The target is an alpha/beta hydrolase from a Lachnospiraceae bacterium.

Target sequence: MEETKEKYAVFFPGIGYHKDKPLLYYSSRLLQTYGYQNHFIQYHDLPQKVKGDEEMMKKAFQIAFTQAVEQLEAVDFNRFKEIIFVGKSIGTVVAAKYVEDFKIRARQIWYTPVERTFSFAGVDADKNIISFLGDADNWSDVERDKQMAEEKGIRQYMYPDSNHSLETDDVIKNIEIIRDVMDKTKGFIK

Starting binder: MSEELFDEALEIIEEFLAMLKELIEKNGKDPKIVRRLKRAYAYVFKLEFILEDLVEEFEKKEKK

The two are predicted to dock like this:
Amino acid sequence: MEETKEKYAVFFPGIGYHKDKPLLYYSSRLLQTYGYQNHFIQYHDLPQKVKGDEEMMKKAFQIAFTQAVEQLEAVDFNRFKEIIFVGKSIGTVVAAKYVEDFKIRARQIWYTPVERTFSFAGVDADKNIISFLGDADNWSDVERDKQMAEEKGIRQYMYPDSNHSLETDDVIKNIEIIRDVMDKTKGFIK
Amino acid sequence: MSEELFDEALEIIEEFLAMLKELIEKNGKDPKIVRRLKRAYAYVFKLEFILEDLVEEFEKKEKK
Repeated sequence: MEETKEKYAVFFPGIGYHKDKPLLYYSSRLLQTYGYQNHFIQYHDLPQKVKGDEEMMKKAFQIAFTQAVEQLEAVDFNRFKEIIFVGKSIGTVVAAKYVEDFKIRARQIWYTPVERTFSFAGVDADKNIISFLGDADNWSDVERDKQMAEEKGIRQYMYPDSNHSLETDDVIKNIEIIRDVMDKTKGFIK
Repeated sequence: MSEELFDEALEIIEEFLAMLKELIEKNGKDPKIVRRLKRAYAYVFKLEFILEDLVEEFEKKEKK
């Protein structure tokens, strides 16, 4: 008799924000303690300097999404009772589009989403998505992101003076931010 | 280069992507079929990107 795996998590990194960076490192370890089998997407040949360049950002997204579909094609998501997709920056767009295109019954954790991410939030976004954003994040229009989260009922936590890594110039403050982010993440995972 | 033909090709690709999504949904209980259809989806999505990149290149030449 083959045993059924119960919990599965997929991690969608950002450009230059890998699984060893704080948001993805600690959330992956947290998910492991709740019994999730973690799968990390690995991008290859992404453009690296895309900030403020809409066309390069579009190219990076298209490449990243294609590679995520290829890396996940063998995964039968119907075998899992619980599925969580964790995205960072552009990875939130990839994760959200994957859920929407393939109708995956997954909850989503969005670390520093961008404006485009919200266009793929489905009808149950209020129940299935938690979001974390810095008010000094200059990769997207933070005020529009707040508005879209509110319109869709998405639980979004805002962090003062925090950039696109949810960091400030104060290292001790950054540790406090990560603790709070992981507290909120833990509550959502449960 | 005919912009109308490029636009028509992109429309056909979008229709194909929609058909592939429908096929994946209808065959969702067979993981072997879904795997192959997702592979096809990835290739068609990449084809769309290639054509969109070509359209952008021709638009830049028209600005000259």

All structures here, and all verdicts on whether a change strengthened, weakened or kept binding, were computed rather than measured.

## Mutant 1: Y41→W + A42→E

In the starting binder, which served as the first template, both positions lay on helix 2. Y41 rested against the target's F65, D101 and F102 and hydrogen-bonded to D101, while A42 touched target V69.

The mutant ranked far worse and had no reliable bound model. A larger ring may have crowded the site, or the new carboxylate may have suited this partly greasy, acidic surface poorly.

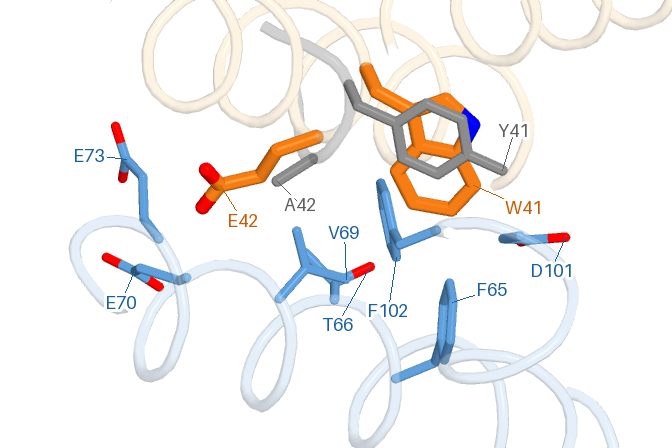
Y41→W + A42→E near target F65, V69, D101 and F102, with old side chains gray, new ones orange and target residues blue. Each close-up shows one of several predicted models, with close polar atoms joined by dashes; a bond that most other predictions lack is treated as absent in the text.

## Mutant 2: R35→V + Y41→V

Binder R35, on helix 2, lay against target E73 and A74 and formed a salt bridge with E73. It was replaced together with the aromatic anchor Y41.

This pair ranked worse. V35 kept both neighbors without the bridge, V41 reached only target F102, and the binder's contacts with target D76, N78 and K103 disappeared. Either substitution could have loosened the fit.

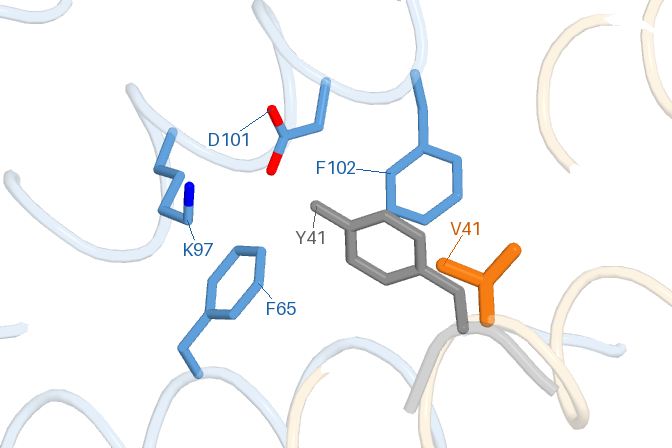
Y41→V beside target F65, K97, D101 and F102.

## Mutant 3: E25→M + R39→Y

The binder's E25, on helix 1, touched target K103. Its R39, on helix 2, also bridged to target E73.

The ranking fell sharply, and the binder could not be placed with confidence. Each change removed a charge facing an opposite one, so the cost could not be assigned to either.

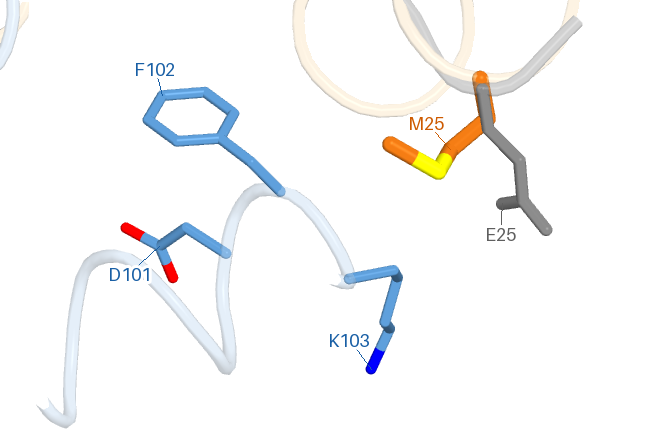
E25→M near target D101, F102 and K103.

## Mutant 4: R35→F

Here the binder arginine over target E73 and A74 was changed alone.

Phenylalanine ranked far worse. It touched the same residues, but the salt bridge was gone, and binder E25 left target K103. A nonpolar ring was probably a poor neighbor for the carboxylate of E73.

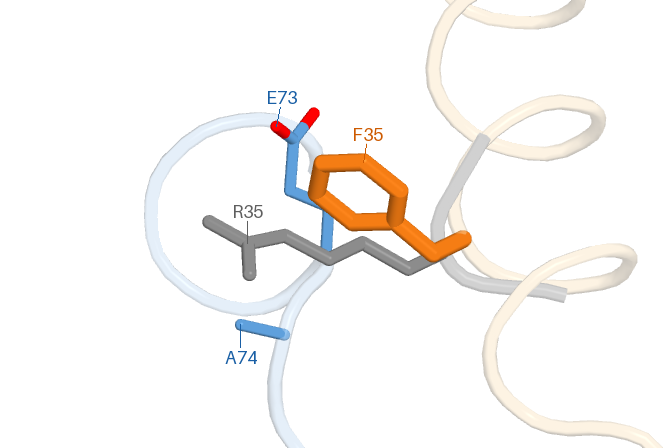
R35→F beside target E73 and A74.

## Mutant 5: F45→M + E56→A

Along helix 2, binder F45 nestled against target Q62, F65 and K97, while E56 sat near the like-charged target E55.

The ranking held about level, and the template stayed. M45 touched only target F65, and A56 had no lasting partner. Methionine may have supplied enough hydrophobic bulk, or relief of charge repulsion may have offset a loss.

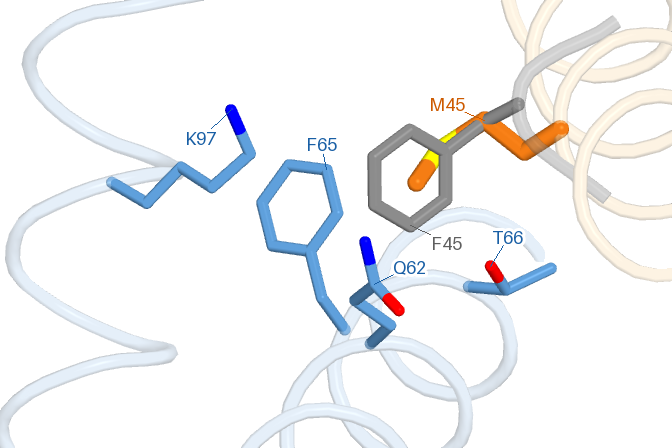
F45→M among target Q62, F65, T66 and K97.

## Mutant 6: R39→Q

This change took the charge from binder position 39, which had paired with target E73.

It ranked about the same and was not kept. Q39 still lay against E73 and now hydrogen-bonded to it, suggesting that a neutral polar group could do the job.

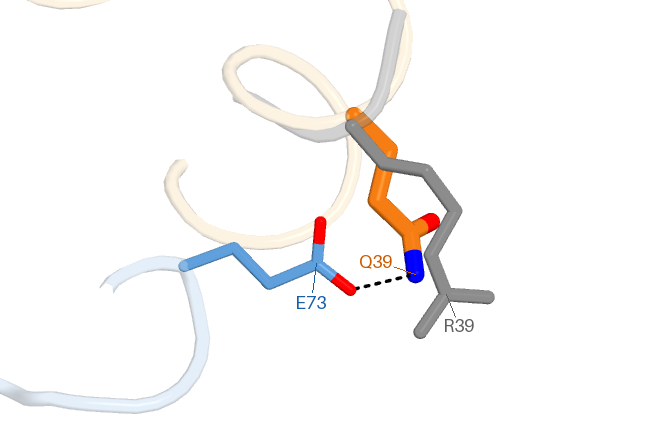
R39→Q next to target E73.

## Mutant 7: R35→I

Binder R35, the partner of target E73 and A74, gave way to a branched aliphatic residue.

The result ranked far worse. I35 retained both neighbors without the bridge, and binder P31 lost target D76. Like phenylalanine, isoleucine offered the acid nothing polar, a likely cause. The contacts did not explain why the valine-containing mutant 2 had suffered less.

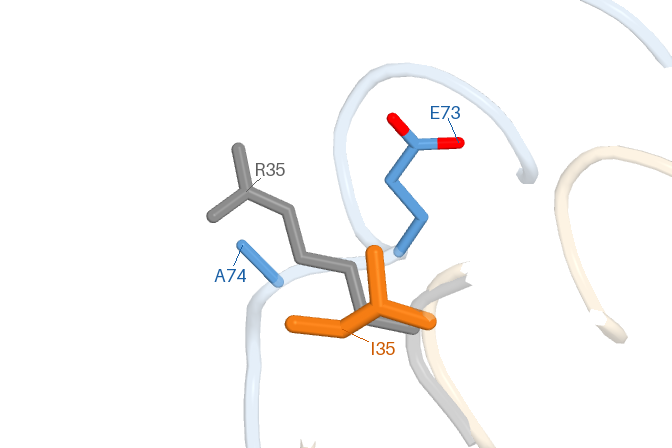
R35→I beside target E73 and A74.

## Mutant 8: K21→H + K38→V

On helix 1, binder K21 formed a salt bridge with target D101. On helix 2, K38 stretched between target E73 and F102 and hydrogen-bonded to target Y98.

With both lysines gone, the design ranked far worse and yielded no dependable complex. Shorter, largely uncharged side chains plausibly lacked the reach and charge for this acidic surface, though the two effects were not separated.

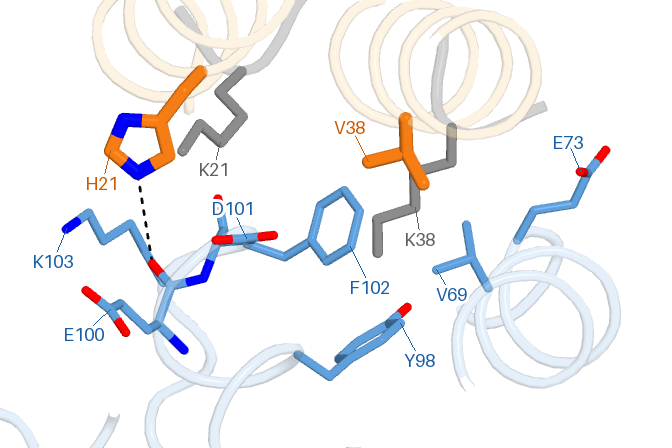
K21→H + K38→V near target E73, Y98, D101 and F102.

## Mutant 9: F49→Y + E52→R

Farther along helix 2, binder F49 leaned on target K59 and Q62, and E52 bridged to target K58.

Little changed in the ranking, so the template remained. Y49 touched target K58 and Q62, while R52 found no steady partner. The bridge to K58 thus seemed dispensable, at least alongside tyrosine.

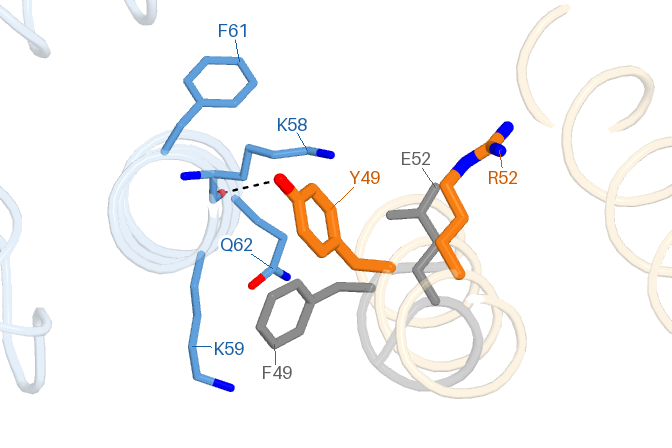
F49→Y + E52→R near target K58, K59 and Q62.

## Mutant 10: F45→S + E56→Q

The binder ring against target Q62, F65 and K97 was replaced again, along with the acid near target E55.

This combination ranked worse. S45 merely grazed target T66, and Q56 hydrogen-bonded to E55. Since the methionine and alanine pair had been tolerated, lost bulk at 45 was the likelier cause, although it was not isolated.

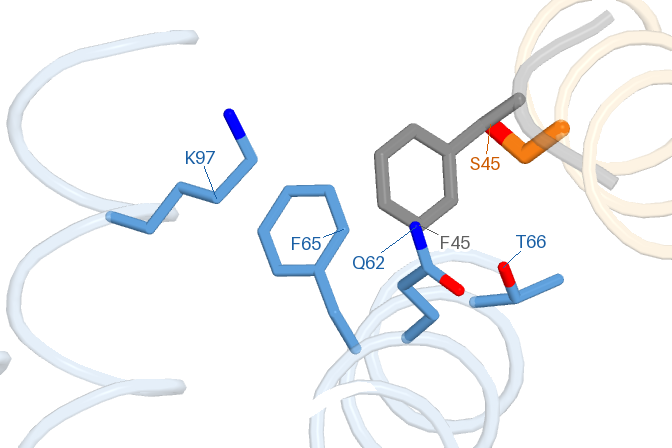
F45→S among target Q62, F65, T66 and K97.

## Mutant 11: K21→R

The binder lysine that bridged to target D101 was exchanged for another basic residue.

Arginine ranked better, and this mutant became the template. R21 lay against D101, but no salt bridge was modelled. Its broad guanidinium group may have fitted the surface better, though the contacts did not account for the gain.

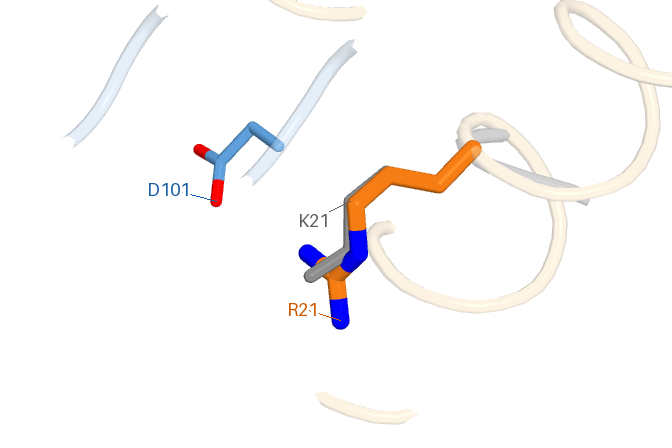
K21→R next to target D101.

## Mutant 12: R39→F + K46→T

Binder R39 still paired with target E73, while K46, also on helix 2, only brushed target T66.

The mutant ranked far worse than the new template, with no trustworthy binding arrangement. Both mutants with a ring at 39 had now fared badly, whereas glutamine was tolerated. That pointed to a preference for a flexible polar residue, although each ring had come with another change.

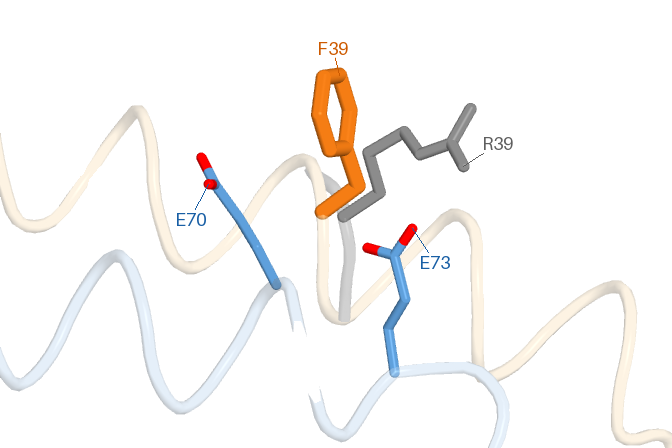
R39→F near target E70 and E73.

## Mutant 13: E56→K

In this template, binder E56 sat near target E55 and bridged to target K58.

Reversing the charge left the ranking about where it was, and the change was dropped. K56 bridged to E55 instead. With both charges available on the target, one pairing probably just replaced another.

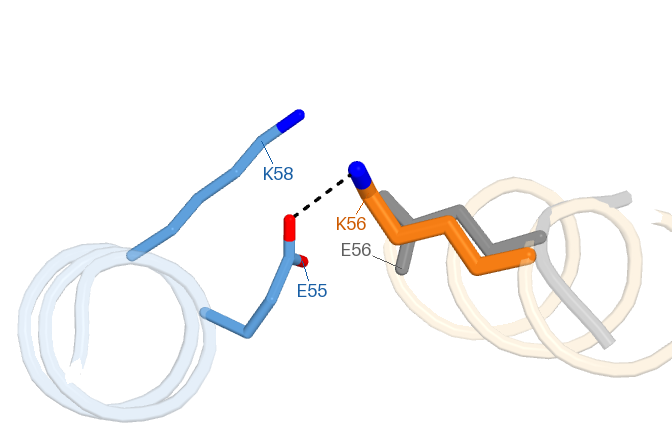
E56→K near target E55 and K58.

## Mutant 14: E8→K + F49→I

Binder E8, on helix 1, had no stable contact with the target. F49 now touched target K59, Q62 and I63.

The pair ranked better, and both changes entered the template. K8 remained out of contact, and I49 touched only Q62. Binder K46 settled against target T66 and bridged to E70, while binder E56 lost its bridge to K58. The smaller residue may have let helix 2 reseat, or K8 may have helped through overall charge; neither was tested alone.

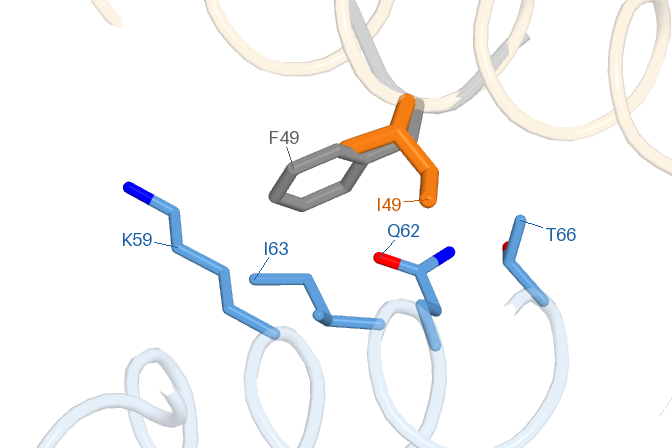
F49→I among target K59, Q62, I63 and T66.

## Mutant 15: G28→K

G28, in the loop between the binder's helices, made a backbone hydrogen bond to target N78.

Lysine ranked no differently to speak of and was not adopted. The bond survived, presumably because it needed no particular side chain. Binder E25 lost its salt bridge to target K103 at no evident cost.

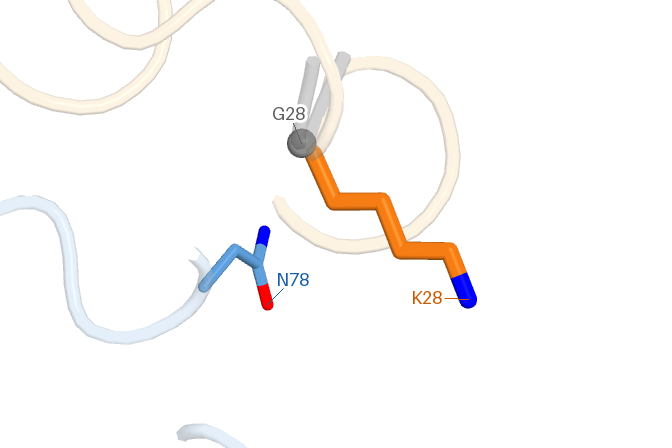
G28→K next to target N78.

## Mutant 16: R35→K + E56→K

Binder R35 bridged to target E73, while E56 now touched target E55 and bridged to K59.

The two lysines ranked about even with the template, which stayed. K35 touched target E73 and A74 without a bridge, and K56 paired with E55. Position 56 again seemed to accept either charge.

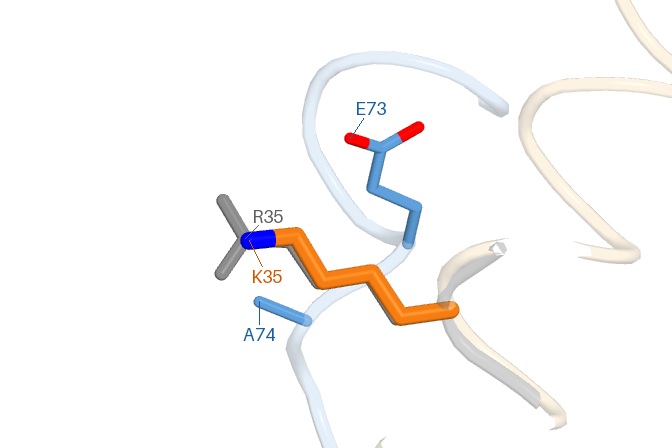
R35→K beside target E73 and A74.

## Mutant 17: R35→K

The same replacement of the binder arginine over target E73 and A74 was made alone.

Again the ranking was essentially unchanged, and arginine was retained. Lysine, like the nonpolar replacements, touched both residues without a salt bridge, yet it was tolerated. A flexible, positive side chain therefore seemed to matter more than the bridge itself.

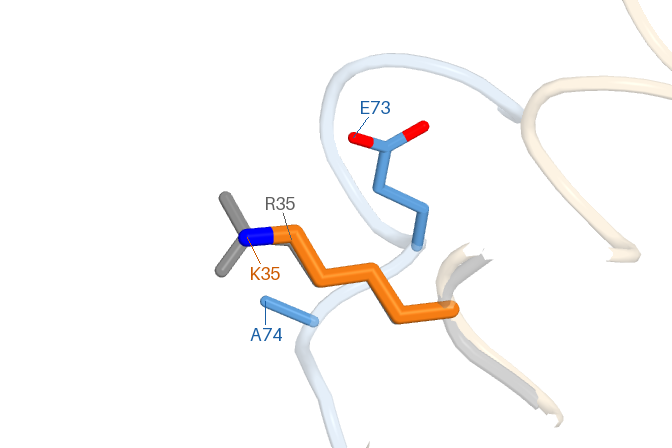
R35→K on its own, beside target E73 and A74.

## The final design

The best design overall was mutant 14, carrying E8→K + K21→R + F49→I. It ranked far better than the start, and its interface was predicted with confidence.

Final binder: MSEELFDKALEIIEEFLAMLRELIEKNGKDPKIVRRLKRAYAYVFKLEIILEDLVEEFEKKEKK

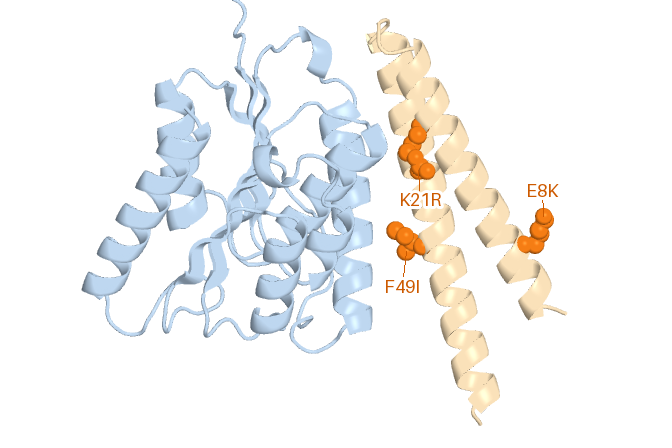
The final complex, with the target pale blue, the binder pale orange and side chains that differ from the start as orange spheres.

The predictions favored a binder whose helix 2 met the target's acidic patch with long polar side chains. Around target E73, that meant arginine or lysine at binder position 35 and arginine or glutamine at 39. Arginine was preferred to lysine at binder 21, against target D101. Binder K38, reaching target Y98, and K46, paired with target E70, also looked worth keeping, on less direct evidence.

Near target F65, V69 and F102, the favored designs kept binder Y41, a small A42 and a sizeable hydrophobic residue at 45. Position 49 did not need a ring, and the best design had isoleucine there. Binder positions 28, 52 and 56 appeared permissive.

The clearest thing to avoid was a nonpolar residue at binder 35. Paired changes also argued against rings at 39, serine at 45, resizing Y41, an acid at 42, and shortening the basic residues at 21 and 38.